# Side-chain preferences of a minibinder against an ArnR1-like protein

The target is an archaeal ArnR1-like winged helix-turn-helix domain-containing protein.

Target sequence: MVKKRSRWELIYDVLKVTYEEKNSKKTRIMQRAYLDWRNFQKYFELLIDKGFIAKCTSIPDNYEITEKGMKLLERLRKVDEIRIVGEMLG

Starting minibinder sequence: QKSKQMFDLILYHEANMPEELMTEKMYKVFIKYVSIFNAAERGELSDKEIVKAMEDFKNYAQEYLRKHQ

This is the structural model for those sequences.
């Protein structure tokens, strides 16, 4: 349990890395999110399909976070803050 | 099983909620149910509790959208 991330925590990590890189290739995002290829491909494709990550128009094979993705990233960051105050401090 | 269904439900509404409807109230609802989902994935909720949480979230989100269309 200590090392396993929930599905939303994995999404958070992928979005955070994509944001921090500004634009990046998939393999670099995967490496920095500490995901194996099968899990990474699943979550990365989901994020693209739903519009949270997009292909860069000017840089081939690069990806960037969208405005929609930035807003999701901020919401997921707040989940940890609220959990600390409400549940995990108890 | 049930936690995957809850993940898909929350993701659907995250992806499809218009930005202008992402008010402070809806923002807090989203954060609450992601927190409940995380508890479900830690094994802290029964299947019945997960189903109840999913129904509550779905009903709130659907009524919220209906009200603002």
């Amino acid at each position: 349990m200590v090392k396993k991330r929930s599905r939303w925590e994995l999404i958070y990590d992928v979005l955070k890395v994509t944001y921090e890189e500004k634009n990046s290739k998939k393999t670099r995002i995967m490496q920095r999110a500490y995901l194996d290829w099968r899990n990474f491909q699943k979550y990365f494709e989901l994020l693209i399909d739903k519009g949270f990550i997009a292909k860069c128009t000017s840089i081939p094979d690069n990806y960037e976070i969208t405005e929609k993705g930035m807003k999701l990233l901020e919401r997921l960051r707040k989940v940890d803050e609220i959990r600390i105050v409400g549940e995990m401090l108890g | 099983q049930k936690s995957k269904q809850m993940f898909d439900l929350i993701l659907y509404h995250e992806a499809n909620m218009p930005e202008e409807l992402m008010t402070e109230k809806m923002y807090k609802v989203f954060i609450k149910y992601v927190s409940i989902f995380n508890a479900a994935e830690r094994g802290e909720l029964s299947d019945k509790e997960i189903v109840k949480a999913m129904e509550d979230f779905k009903n709130y989100a659907q009524e919220y959208l209906r009200k603002h269309q």

All structures and all effects of mutation described here are computed predictions, not measurements.

## The surfaces around target Trp8 and Lys50

The first trial changes binder Phe37 to Asp and Arg42 to Trp, and the predicted effect on binding is strongly unfavorable. In the starting second helix, Phe37 rests against target Arg7 and Trp8, while Arg42 lies near the like-charged target Arg83. The variant cannot be placed reliably on the target. A carboxylate beside the target's indole ring may be costly, but the two mutations cannot be judged separately.

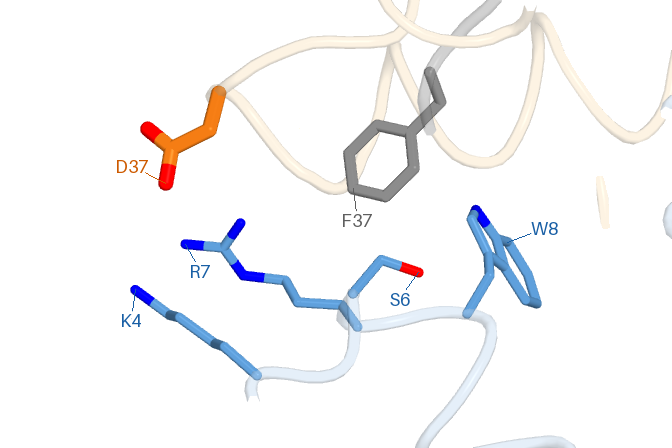
Binder Phe37 to Asp, overlaid on the earlier pose, with the old side chain gray, the new one orange, and target Lys4, Ser6, Arg7 and Trp8 blue. These views use one predicted model apiece and draw its polar contacts as dashes; the text follows the consensus of the predictions, so the two can differ.

The binder is next altered by Leu11 to Tyr, and its predicted grip is greatly loosened. Leu11, in the first helix, nestles among target Trp8, Leu46 and Lys50. No dependable pose emerges with tyrosine, whose longer, polar-tipped side chain perhaps does not fit this space.

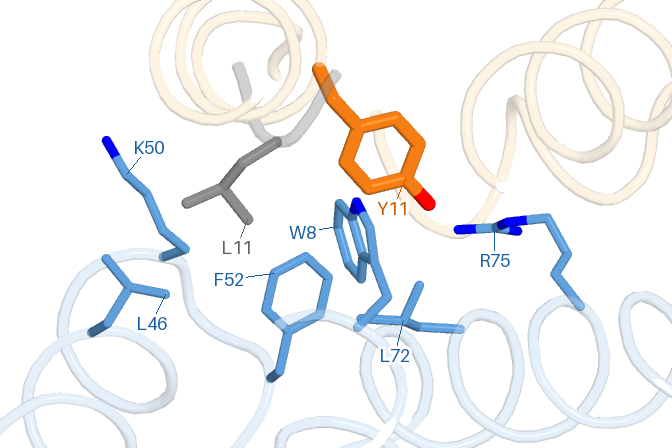
Binder Leu11 to Tyr, overlaid on the earlier pose near target Trp8, Leu46 and Lys50.

With Ala15 to Glu in place, the binder is predicted to underperform the working design, still the starting sequence. Ala15, in the first helix, touches target Lys50 and Phe52, and its backbone hydrogen-bonds to target Lys68. Glutamate forms a salt bridge with Lys50 but gives up the other two partners, a loss the ion pair apparently does not repay.

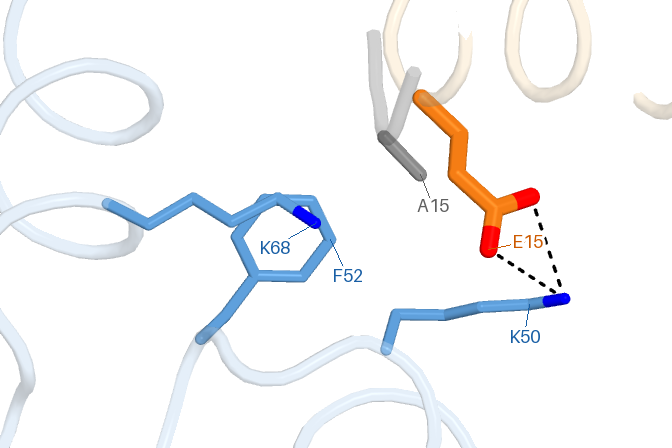
Binder Ala15 to Glu, with target Lys50, Phe52 and Lys68.

With Glu41 to Gln and Arg42 to Leu in the second helix, predicted binding falls. Glutamine keeps the contact with target Ser6 and the hydrogen bond to the backbone of target Arg7, but loses the salt bridge and packing with that arginine. Leu42 removes a positive charge near target Arg83 and finds no steady partner. The lost ion pair is a plausible cause, though it is not isolated.

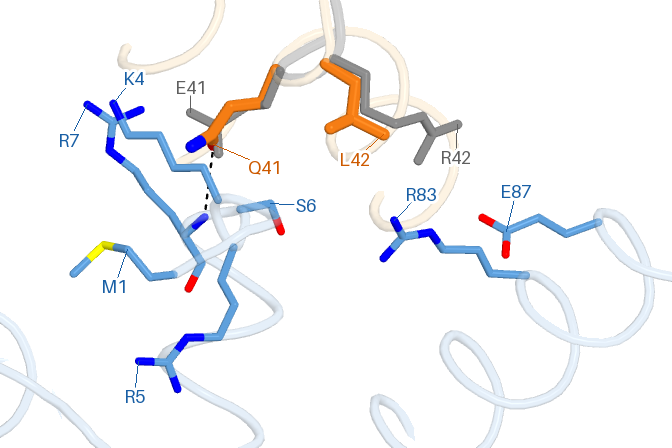
Binder Glu41 to Gln and Arg42 to Leu, with target Ser6, Arg7 and Arg83.

## The target helix around Arg75

The prediction for Phe30 to Trp gives its effect on binding as unfavorable. From the binder's second helix, Phe30 leans on target Arg75, and tryptophan also reaches target Trp8, Leu72 and Leu76. Some contacts form elsewhere, but binder Ala15 loses target Phe52 and binder Val34 loses target Leu76. The larger ring may gain its reach by disturbing its neighbors.

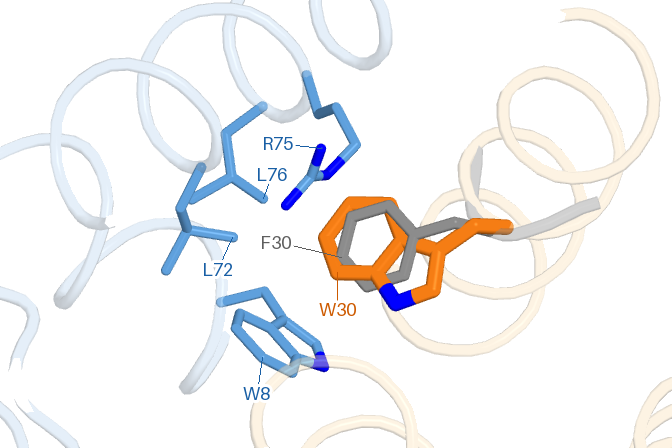
Binder Phe30 to Trp, with target Trp8, Leu72, Arg75 and Leu76.

The first helix is altered by Glu14 to Leu, and the binder's predicted grip is greatly tightened. Glutamate touches target Trp8 and pairs with target Arg75. Leucine instead lies against target Leu72, Arg75 and Leu76, with a backbone hydrogen bond to Arg75, which suggests that this leucine-rich patch prefers a hydrocarbon to a charge.

The pose also shifts. Target Arg75 gains a salt bridge from binder Glu19 and a hydrogen bond from the backbone of binder Met17. Binder Leu11 trades target Leu46 for Leu72, and binder Ala15 leaves target Lys50 and Lys68. Leu14 joins the working design.

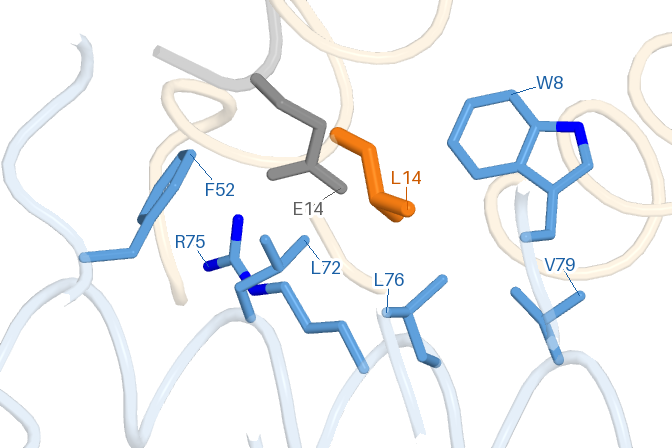
Binder Glu14 to Leu, with target Trp8, Leu72, Arg75 and Leu76.

## The patches at target Arg7, Trp8 and Ile82

With Lys2 to Ala and Phe7 to Arg in its first helix, the binder is expected to bind less well than the working design. Position 2 has no steady target contact in either form. Phe7 touches target Arg7, Trp8, Ile11 and Leu46, whereas arginine retains only Trp8 and Leu46. Although binder Asn38 gains a hydrogen bond to target Trp8, the reduced packing at position 7 may matter more.

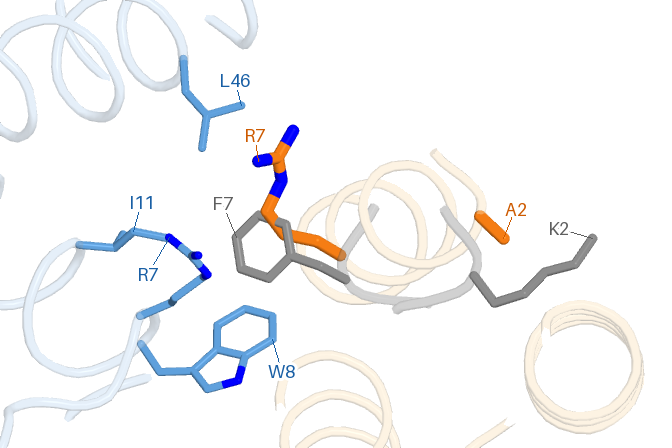
Binder Phe7 to Arg and Lys2 to Ala, with target Arg7, Trp8, Ile11 and Leu46.

With Ile31 to Ala in place, computed binding rises. Isoleucine, in the second helix, meets target Val79, Ile82 and Arg83, and alanine keeps the latter two. Binder Val34 now reaches target Val79, and binder Ser35 reaches target Arg83, so the smaller side chain probably lets the helix settle more closely. Ala31 is carried forward.

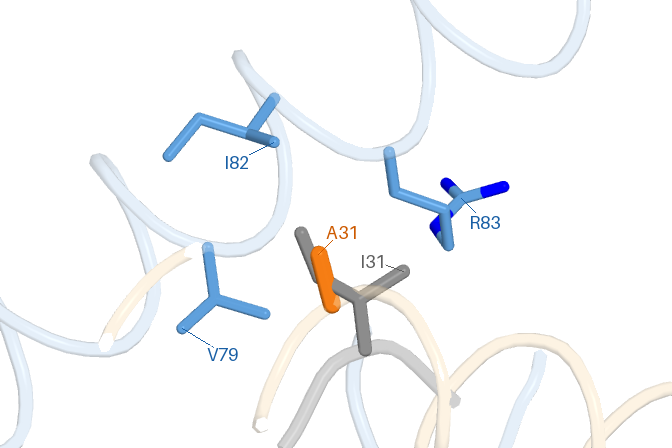
Binder Ile31 to Ala, with target Val79, Ile82 and Arg83.

For Ile10 to Phe, the modelled effect on binding is unfavorable. Both side chains reach from the first helix to target Trp8, so the ring adds no partner, while binder Ser35 loses touch with target Arg83. The extra bulk may disturb the seating of the second helix.

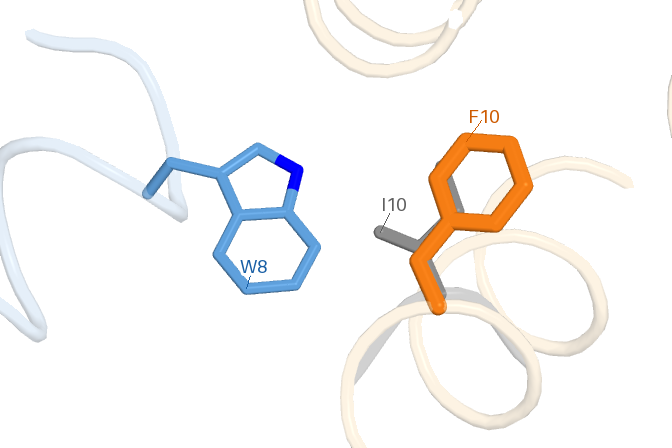
Binder Ile10 to Phe, with target Trp8.

The binder is altered by Phe37 to Ser and Lys58 to Glu, and its predicted grip is thereby tightened. Serine replaces the ring's packing against target Arg7 and Trp8 with a hydrogen bond to Trp8. Binder Ser3 and Asn38 gain hydrogen bonds to target Arg7 and Ser6 respectively, and binder Lys4 comes against that arginine. Position 58, in the third helix, has no steady target contact before or after. A small, neutral polar residue may suit position 37, although the charge reversal at 58 could contribute. Both mutations are kept.

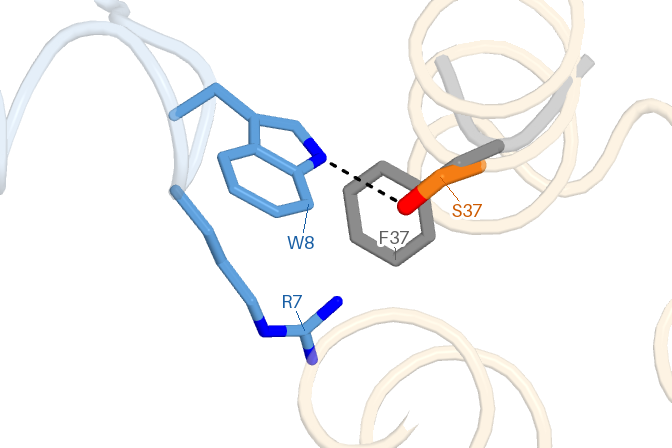
Binder Phe37 to Ser, with target Arg7 and Trp8.

With Phe7 to Trp in place, the binder is predicted to roughly match the working design. Tryptophan preserves the contacts with target Arg7, Trp8 and Ile11 and adds target Leu46, while binder Leu11 gains target Lys50. The site seems to accept either aromatic ring without rewarding the larger one, and Phe7 stays.

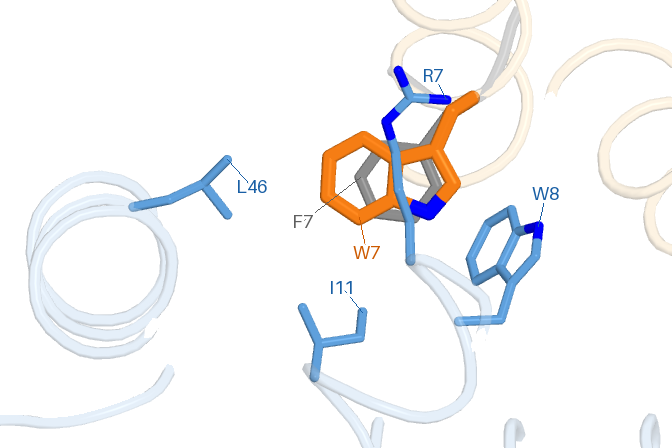
Binder Phe7 to Trp, with target Arg7, Trp8, Ile11 and Leu46.

With Lys4 to Glu and Phe7 to Arg in the first helix, predicted binding falls. Lys4 rests against target Arg7, which glutamate only grazes. The new arginine still touches target Trp8 and Ile11 but brings its charge close to target Arg7. Repulsion may outweigh the contacts gained by binder Leu14 and Ser37, although neither trial of arginine at position 7 tests it alone.

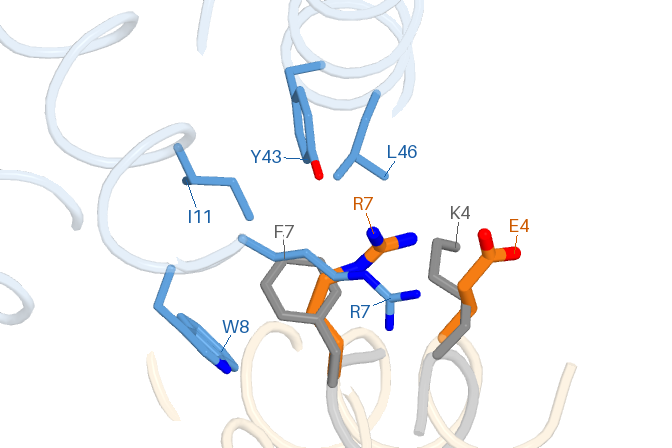
Binder Phe7 to Arg and Lys4 to Glu, with target Arg7, Trp8 and Ile11.

## The binder's loop and second helix

The computed effect of Lys28 to Tyr on binding is essentially null. Lysine, in the second helix, only brushes target Ile82, and tyrosine makes fuller contact with it. This spot may be too peripheral to matter, and the working design retains lysine.

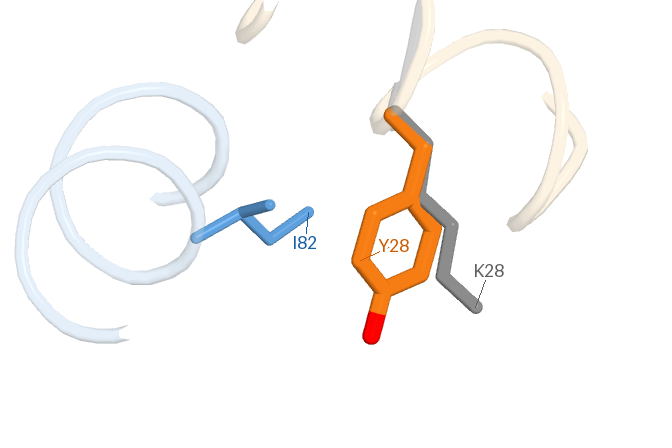
Binder Lys28 to Tyr, with target Ile82.

The binder's loop is altered by Met17 to Glu, and the predicted grip stays much as it was. Both residues hydrogen-bond to target Arg75 through the binder's backbone, which probably explains why the side chain matters little. Binder Val34 gains a contact with target Arg83, but the mutation is not adopted.

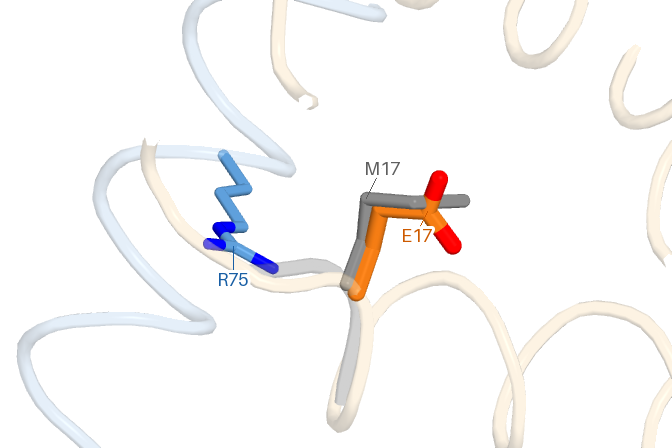
Binder Met17 to Glu, with target Arg75.

With Tyr27 to Phe in place, the binder is expected to bind about as well as the working design. Either ring extends from the second helix across target Arg75, Lys78, Val79 and Ile82. The hydroxyl therefore appears dispensable, though tyrosine remains.

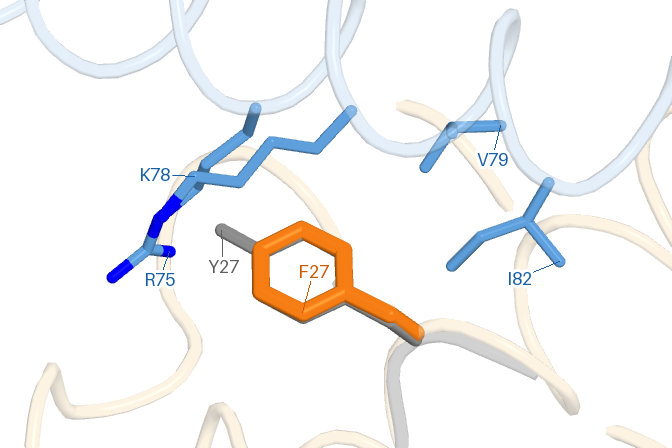
Binder Tyr27 to Phe, with target Arg75, Lys78, Val79 and Ile82.

With Asn38 to Gln and Glu41 to Gln in place, modelled binding stays about level. Gln38 keeps the hydrogen bond to target Ser6 and adds packing there, while Gln41 reproduces glutamate's contacts with target Ser6 and Arg7. Binder Ser37 gains packing with target Trp8, but binder Ala31 and Ser35 lose target Arg83. In this working design Glu41 has no salt bridge to forfeit, which may be why an amide is tolerated. Neither mutation is kept.

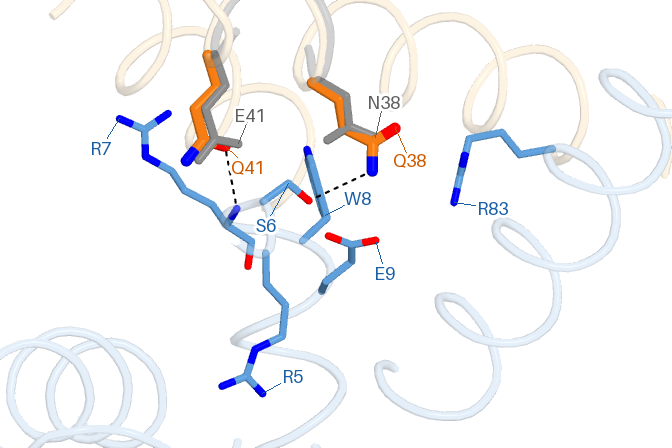
Binder Glu41 to Gln and Asn38 to Gln, with target Ser6, Arg7, Trp8 and Arg83.

The prediction for Met22 to Leu shows little effect on binding. Both side chains lean from the loop onto target Arg75, and binder Leu14 picks up target Val79. Either nonpolar residue seems adequate, and methionine is retained.

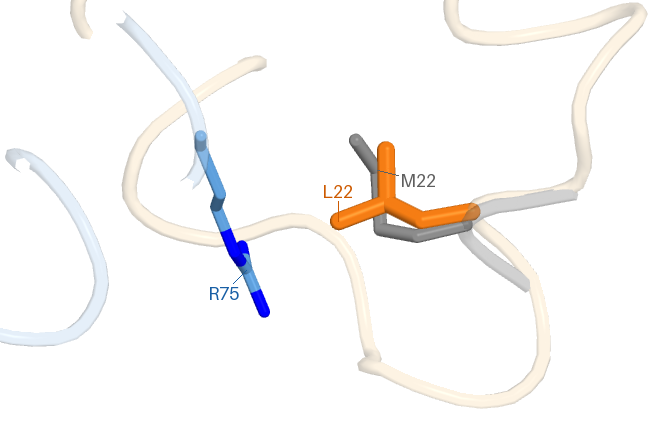
Binder Met22 to Leu, with target Arg75.

The binder is again altered by Phe30 to Trp, now in the current working design, and its predicted grip is loosened. Phenylalanine scarcely reaches target Val79, whereas tryptophan sits against it. That added contact does not explain the decline.

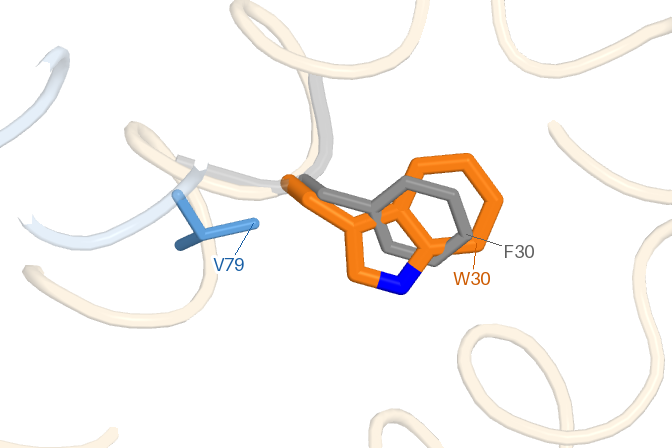
Binder Phe30 to Trp, with target Val79.

## The interface as a whole

The best design overall carries Glu14 to Leu, Ile31 to Ala, Phe37 to Ser and Lys58 to Glu. It is predicted to bind far better than the start, with a confidently modelled interface.

Final sequence: QKSKQMFDLILYHLANMPEELMTEKMYKVFAKYVSISNAAERGELSDKEIVKAMEDFENYAQEYLRKHQ

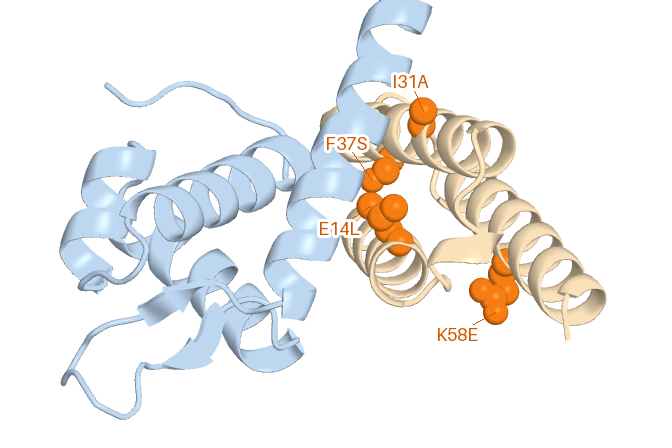
The final complex, with the target pale blue, the binder pale orange and the side chains that differ from the start as orange spheres.

The predictions favor a nonpolar face on the binder's first helix. Leucine at position 14, against target Leu72, Arg75 and Leu76, gives the largest gain. An aromatic ring at 7, isoleucine at 10 and leucine at 11 surround target Trp8. The loop holds target Arg75 through the backbone at 17, an acid at 19 and a nonpolar side chain at 22.

Along the second helix, they favor an aromatic ring at 27, a small residue at 31 and retention of Val34, together covering the region of target Val79 and Ile82. Hydrogen-bonding side chains at 37, 38 and 41 meet target Ser6, Arg7 and Trp8, although Ser37 is supported only in company with Glu58.

The predictions disfavor larger rings or added bulk in the form of Phe10, Tyr11 or Trp30, as well as glutamate at 14 or 15. Arginine at 7 and the pairing of Asp37 with Trp42 also appear best avoided, on the evidence of double mutations. Against this target, predicted binding seems to depend more on side chains that let both helices sit closely than on side chains that touch more of the surface.